Tuning a nanobody against a Bacillota phosphoesterase

Target, a phosphoesterase from Bacillota: MKIGVISDTHIPRASKAVPKEVFKIFSGAELIIHAGDIVEEAAIKELESIAPVIAVHGNRDSEELKSSLPENRILTLKGFRIGVLHGHGEKGTTLSRMPEFFKDEALDCIIFGHSHIPYNQMINNTLYFNPGSPTAKKRQKYPSVGIIVLDNEIHASIEYLQTK

Starting nanobody, numbered sequentially along its chain: QVQLQESGGGLVQPGGSLRLSCAASGRTDSRQFMSWFRQAPGKEREFVATAFLGNDAKFYADSVQGRFTVSRDNAKNTVYLQMNSLKPEDTAVYYCAIGRPVLGRMNYDYWGQGTQVTVSS

Folding the sequences together gives this model.
Amino acid sequence: MKIGVISDTHIPRASKAVPKEVFKIFSGAELIIHAGDIVEEAAIKELESIAPVIAVHGNRDSEELKSSLPENRILTLKGFRIGVLHGHGEKGTTLSRMPEFFKDEALDCIIFGHSHIPYNQMINNTLYFNPGSPTAKKRQKYPSVGIIVLDNEIHASIEYLQTK
Amino acid sequence: QVQLQESGGGLVQPGGSLRLSCAASGRTDSRQFMSWFRQAPGKEREFVATAFLGNDAKFYADSVQGRFTVSRDNAKNTVYLQMNSLKPEDTAVYYCAIGRPVLGRMNYDYWGQGTQVTVSS
Repeated sequence: MKIGVISDTHIPRASKAVPKEVFKIFSGAELIIHAGDIVEEAAIKELESIAPVIAVHGNRDSEELKSSLPENRILTLKGFRIGVLHGHGEKGTTLSRMPEFFKDEALDCIIFGHSHIPYNQMINNTLYFNPGSPTAKKRQKYPSVGIIVLDNEIHASIEYLQTK
Repeated sequence: QVQLQESGGGLVQPGGSLRLSCAASGRTDSRQFMSWFRQAPGKEREFVATAFLGNDAKFYADSVQGRFTVSRDNAKNTVYLQMNSLKPEDTAVYYCAIGRPVLGRMNYDYWGQGTQVTVSS
């Protein structure tokens, strides 16, 4: 099962549209997970041409999006339990907030965003995955998205875009 | 354009099991999902579980996690809710619904008429 993972698109503020390379990378995905900071729904509508999109809200999202999208989601995919949270907050770092938020859950993977920093590491039998941002500009070294492939294991990769 | 029919409800003792079915008549597609909701007398309808029709994505309410399992048979256009370790607080009318994600939101287009589940000693 191939899953497209995307976060912090910030459309139209950071870019007018989802970068075209994302559509090539997400080709054949069965599901797309957006970890928040969408800004405008148009970005989701573009991604829906590829696969169903499931989203959580982020701190930069409109009040409409915040009221209509949940703060977090927990999915079961191929028997794996996957938590999704944008990860914004006032205390600690984005990464440090993830274990505390999901402390009562037995998760195989936590998908988050907010920092715009790609992250892909196993910690205490839980995969922590941040796809970065596909619309990164001068403040970020590389724009990126994520791919997760599920079979008997979780295979996760950060996919860097060639264009800014 | 889709009609939903729930079945499999009944009376069961605490700790028992039931399997609900939701058969869809009409056209469905791979971007849709089917969900279970329940409503106890005098309470609001609450989410129970969801199964996507075109992938393996599933969601569960915290109150049923580990006790209930949702599954599908695409050949029969049917979604099942296996309910184990039933408790008196699971007593409700159980509804199925079909929808699709719209702009990242879970949107429900059609609802069934419900099936009664009663858990009593």

All structures and binding effects described here are computed, and none has been measured.

1. Problem: Is this binder improved by M106E? Solution: It appears not; predicted binding worsens sharply. In CDR3, M106 only grazes target I54 and R73, yet with glutamate the model cannot place the nanobody reliably. A charge may be costly beside the hydrophobic I54, even with an arginine nearby. The starting design remains the current lead.

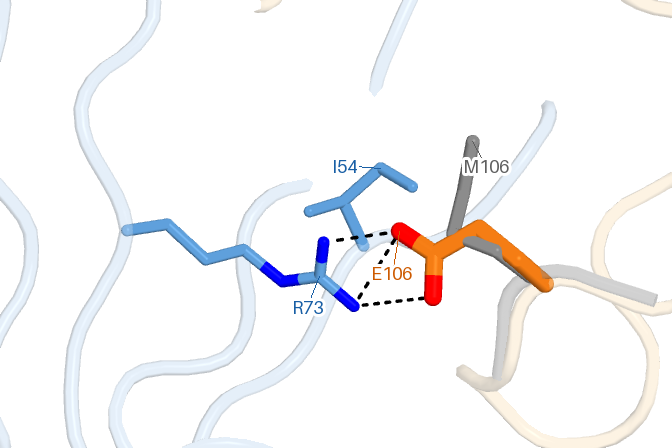
M106E beside target I54 and R73, with the old side chain gray, the new one orange and target residues blue. Here and below, any dashes link polar atoms that lie close in one sampled model; the text goes by what most predictions agree on, which may be fewer bonds.

2. Problem: What is your best estimate of whether P101W + M106P strengthens, weakens or preserves binding? Solution: Strengthens, by this estimate. In CDR3, P101 touches only target I54, whereas W101 lies against both I54 and R73 and hydrogen-bonds to the backbone of target V53. P106 makes no lasting contact, and binder F52 gains one with target P52. Tryptophan's broad ring plausibly suits these strand residues, but the swaps arrive together and neither can take sole credit. Both enter the current lead.

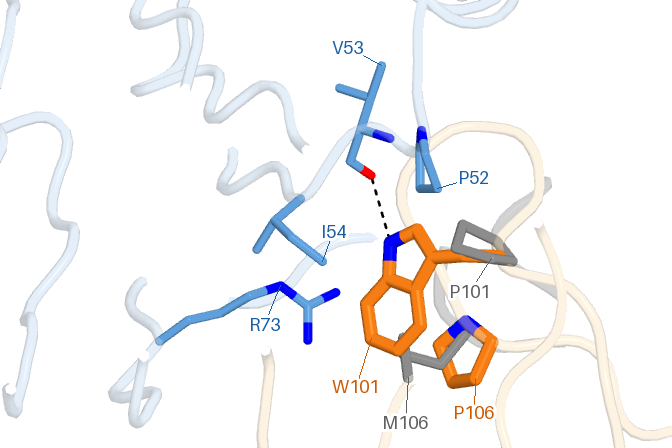
P101W + M106P with target P52, V53, I54 and R73.

3. Problem: Judge the G104V variant: does predicted binding drop? Solution: Yes, it drops steeply. G104 in CDR3 hydrogen-bonds through its backbone to target R73, and with valine no trustworthy complex emerges. A branched side chain may crowd the site or prevent a loop shape that glycine allows. G104 stays.

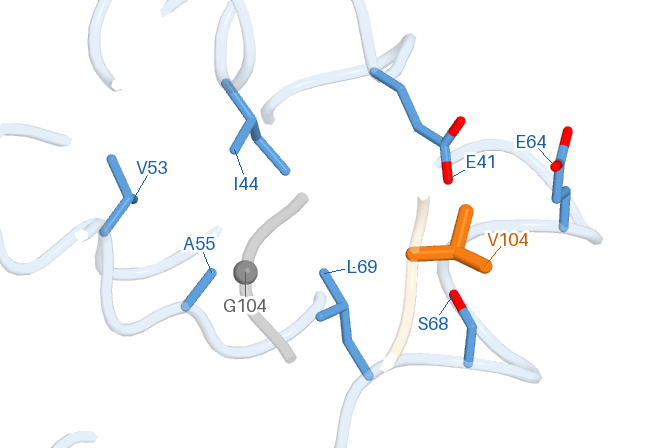
G104V laid onto the earlier design's pose, among target E41, I44, V53, A55, E64, S68 and L69.

4. Problem: Determine whether R31K + A57P retains, exceeds or falls short of the current lead's binding. Solution: It is predicted to fall far short. R31 in CDR1 hydrogen-bonds to the backbone of target E48 and rests on target P52, while A57 in CDR2 skims target M1, L31 and L75 through L77. The variant's placement is uncertain. Lysine may be a poor substitute for arginine's flat, hydrogen-bonding tip, or proline may distort CDR2. Neither swap is kept.

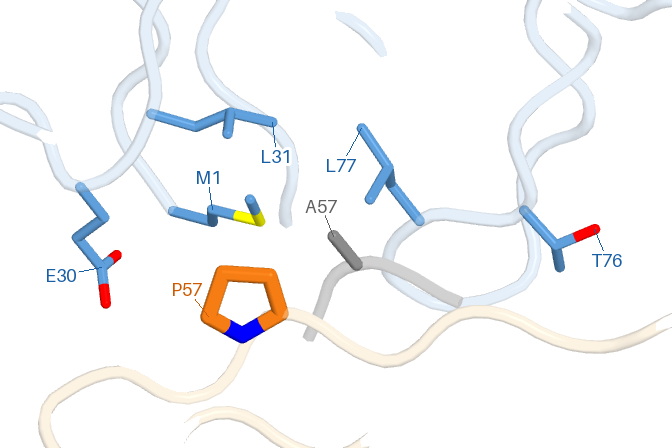
A57P near target M1, E30, L31, T76 and L77.

5. Problem: Does R105I improve the binder? Solution: It appears not; computed binding is much worse. R105 in CDR3 forms a salt bridge with target E41 and both touches and hydrogen-bonds to target S68, two helical residues. Isoleucine can supply neither polar interaction, which probably explains why the model finds no dependable binding mode. R105 stays.

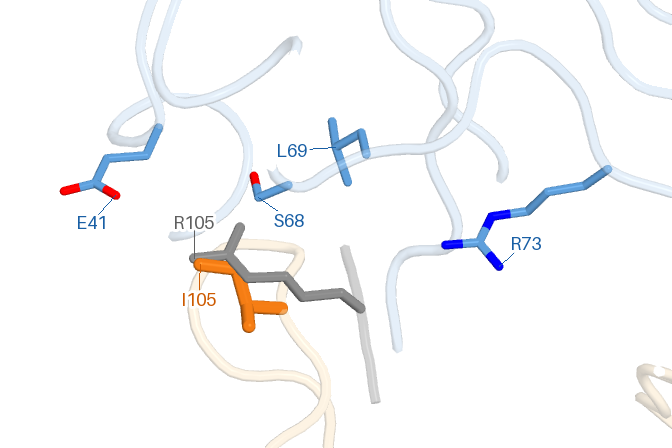
R105I with target E41, S68, L69 and R73.

6. Problem: Would you expect A57L + R105E to strengthen, weaken or preserve binding? Solution: Weaken it greatly, by this estimate. No convincing complex forms. Glutamate replaces the arginine that pairs with target E41, presumably turning attraction into repulsion. Leucine also adds bulk where A57 brushes the target, though its effect cannot be separated out. Both swaps are dropped.

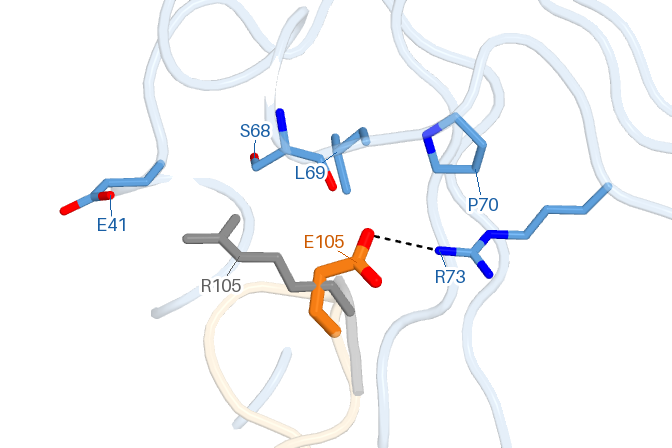
R105E with target E41, S68, L69, P70 and R73.

7. Problem: Judge F52Y + L103A: does binding drop? Solution: Yes, the prediction is far weaker. F52 in CDR2 sits against target P52 and I54. L103 in CDR3 leans on the helix bearing target E41 and K45, and its backbone hydrogen-bonds to target E48. Tyrosine brings a hydroxyl to a nonpolar patch and alanine removes most of a hydrophobic side chain, so either could explain why the docking becomes unreliable. The current lead stands.

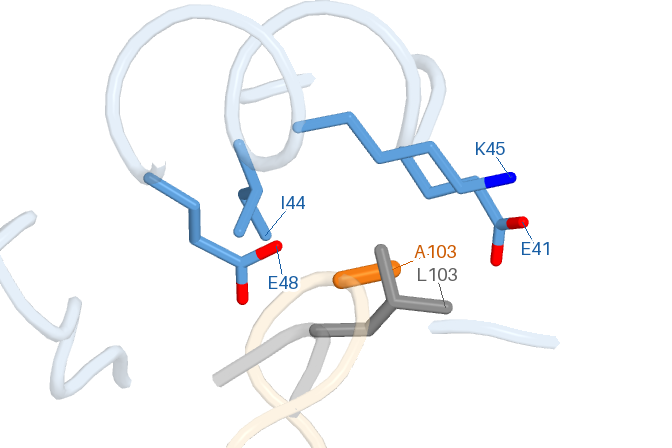
L103A facing target E41, I44, K45 and E48.

8. Problem: Does N55P retain, exceed or fall short of the current lead's binding? Solution: It exceeds it in the model. N55 in CDR2 touches target M1 and hydrogen-bonds to the backbone of target E30. Proline gives up both interactions and nestles against E30, while neighbouring binder D56 gains a backbone-to-backbone hydrogen bond with target K78. The rigid ring may hold CDR2 in a shape suited to that pairing. P55 joins the current lead.

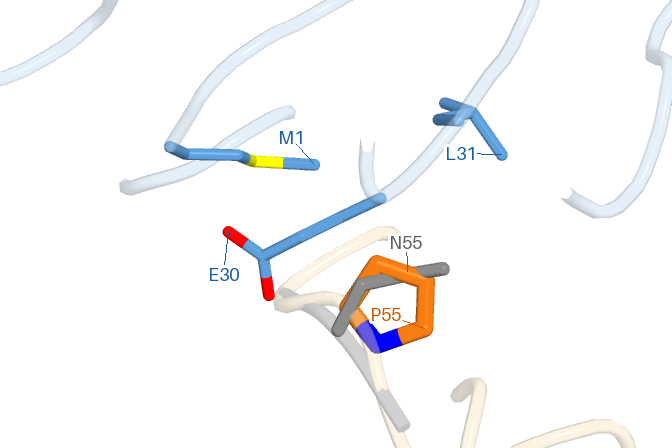
N55P with target M1, E30 and L31.

9. Problem: Is the binder improved by V102I? Solution: It appears not; predicted binding hardly changes. Either side chain at this CDR3 position only brushes target E48, so the extra carbon seems to have little to grip. Binder Q65 picks up a contact with target R81, without evident benefit. V102 stays in the current lead.

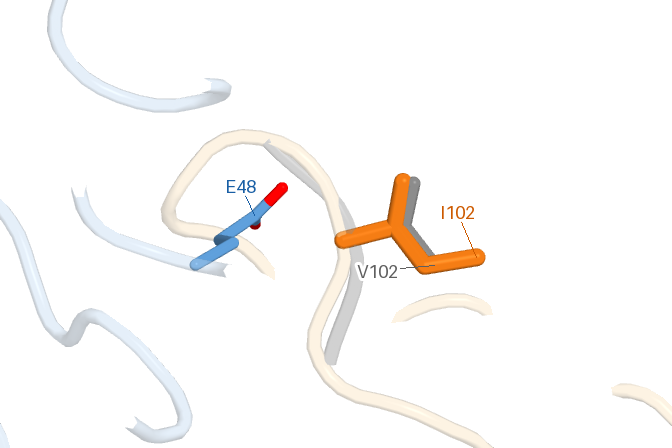
V102I beside target E48.

10. Problem: Estimate whether R100N strengthens, weakens or preserves binding. Solution: Roughly preserves it, by this estimate. Neither residue at this CDR3 position keeps in touch with the target, which suggests the charge is dispensable for binding. Binder P55 loses its contact with target E30 at no clear cost. The swap is not adopted.

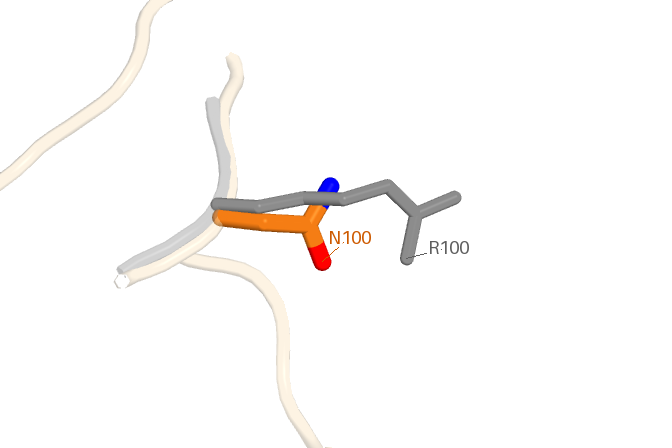
R100N, with no target residue close enough to be drawn.

11. Problem: Judge P55N + G104S: does predicted binding drop? Solution: Yes, it drops. S104 keeps the backbone bond to target R73 and adds hydrogen bonds to R73 and to the backbones of target V53 and A55. N55 recovers its old contacts with target M1 and E30. However, binder D56 trades its backbone pairing with target K78 for another hydrogen bond, and binder F52 leaves target I54. Undoing the helpful proline could account for the decline, so serine's own effect is unresolved. Neither swap is kept.

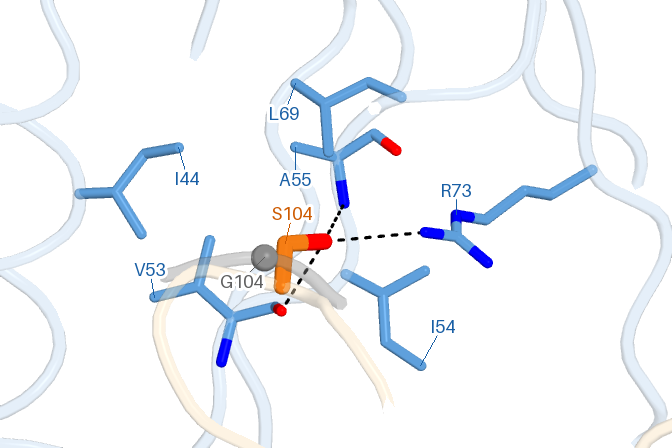
G104S with target I44, V53, I54, A55, L69 and R73.

12. Problem: Determine whether K58S + V102I retains, exceeds or falls short of the current lead. Solution: It exceeds it in predicted binding. Position 58 in CDR2 pairs backbone to backbone with target T76 both before and after, and I102 still only skims target E48. Binder P55 gains a contact with target L31, but binder F52, F59 and G104 lose theirs with target P52, I54 and R73, respectively. These shifts do not readily explain the gain. Since V102I alone was neutral, K58S is the likely contributor, alone or in combination. Both are carried forward.

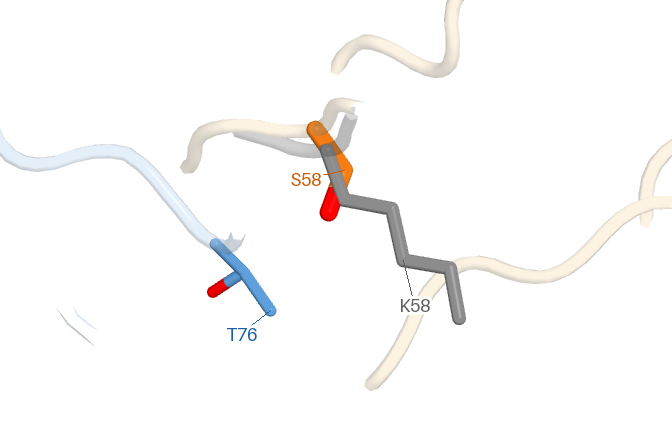
K58S beside target T76.

13. Problem: Is this binder improved by W101L? Solution: It appears not; modelled binding is about the same. Leucine still covers target I54 but loses tryptophan's contact with target R73 and its bond to target V53. Elsewhere, binder F59 reaches R73, binder R31 adds hydrogen bonds to the backbones of target S49 and I50, and binder P55 leaves target L31. Either the gains compensate or hydrophobic cover of I54 is what chiefly matters. W101 stays.

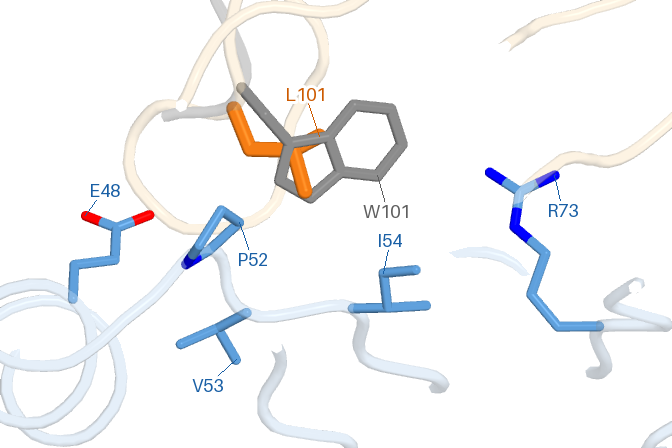
W101L with target E48, P52, V53, I54 and R73.

14. Problem: What is your best estimate for S58A + I102V: stronger, weaker or unchanged binding? Solution: Weaker, by this estimate. A58 keeps the backbone pairing with target T76, and V102 still grazes target E48. Binder R31 and G104 gain hydrogen bonds, but binder P55 loses target L31 and binder W101 loses its bond to target V53. The earlier indifference at position 102 hints that serine matters beyond being small, though no contact shows why. The current lead is unchanged.

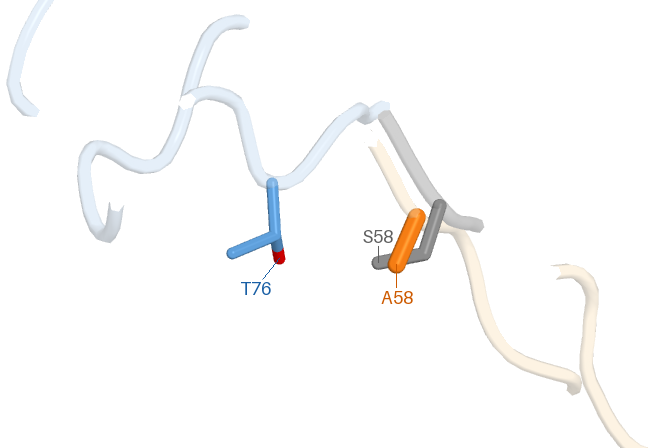
S58A beside target T76.

15. Problem: Judge R31Y + P55Q: does binding drop? Solution: Yes, it drops heavily in the prediction. Y31 holds no lasting contact, forfeiting arginine's grip on target E48 and P52. Q55 touches target M1 and E30 and hydrogen-bonds to the E30 backbone, much as asparagine did, but loses target L31. Binder W101 also loses its bond to target V53, while binder G104 gains one to target E48. Losing the CDR1 anchor, proline's rigidity or both could be responsible. Neither swap is kept.

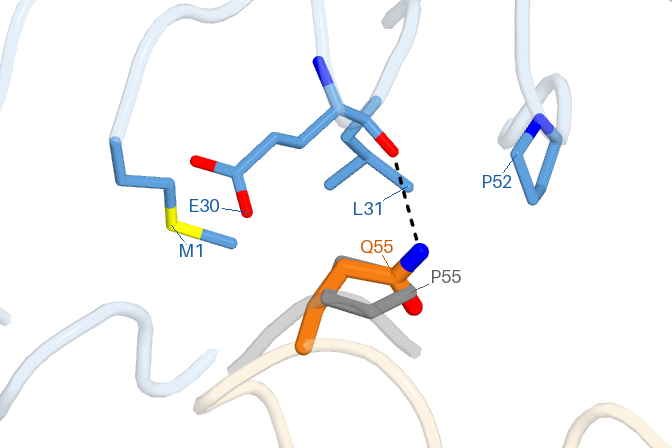
P55Q with target M1, E30, L31 and P52.

16. Problem: Does F59K retain, exceed or fall short of the current lead's binding? Solution: It falls far short, as computed. F59 in CDR2 rests on target L75, and with lysine the model settles on no credible arrangement. A positive charge probably suits neither that leucine nor the nearby target R73. F59 stays.

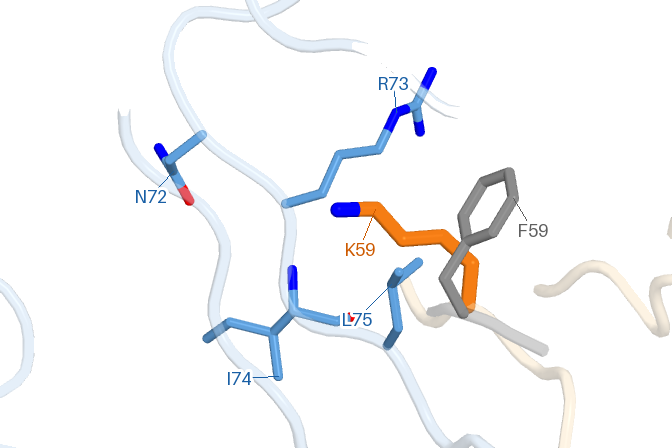
F59K laid onto the earlier design's pose, near target N72, R73, I74 and L75.

The best design comes from trial 12 and carries N55P + K58S + P101W + V102I + M106P. Its interface is modelled with confidence, and it is predicted to bind far better than the starting nanobody.

Final sequence: QVQLQESGGGLVQPGGSLRLSCAASGRTDSRQFMSWFRQAPGKEREFVATAFLGPDASFYADSVQGRFTVSRDNAKNTVYLQMNSLKPEDTAVYYCAIGRWILGRPNYDYWGQGTQVTVSS

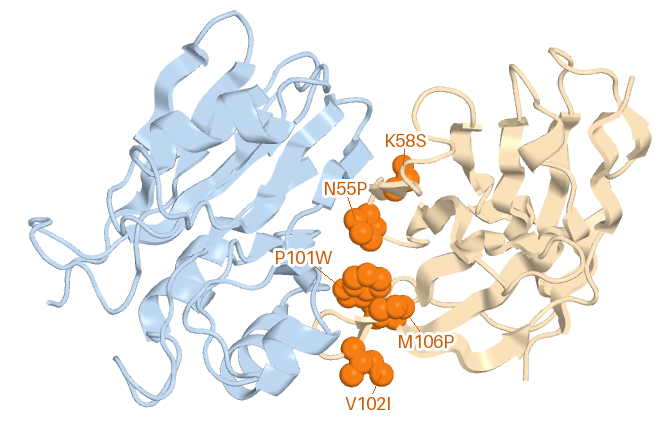
The final complex, with the target pale blue, the binder pale orange and the side chains that differ from the start shown as orange spheres.

Against this target, the predictions favor hydrophobic cover of its strands: tryptophan or leucine at binder position 101 over target I54, and phenylalanine at 59 over target L75. They favor arginine at 105 for target E41 and S68, proline at 55 beside target E30 and L31, and serine at 58, with binder D56 and S58 pairing through their backbones with target K78 and T76. Binder R31, F52, A57 and L103 look worth keeping, though each was changed only alongside another swap. Positions 100 and 102 tolerate the alternatives tried.

The predictions disfavor lysine at binder position 59, glutamate at 106, valine in place of G104, and loss of the arginine at 105. Extra hydrogen bonds alone do not assure better predicted binding.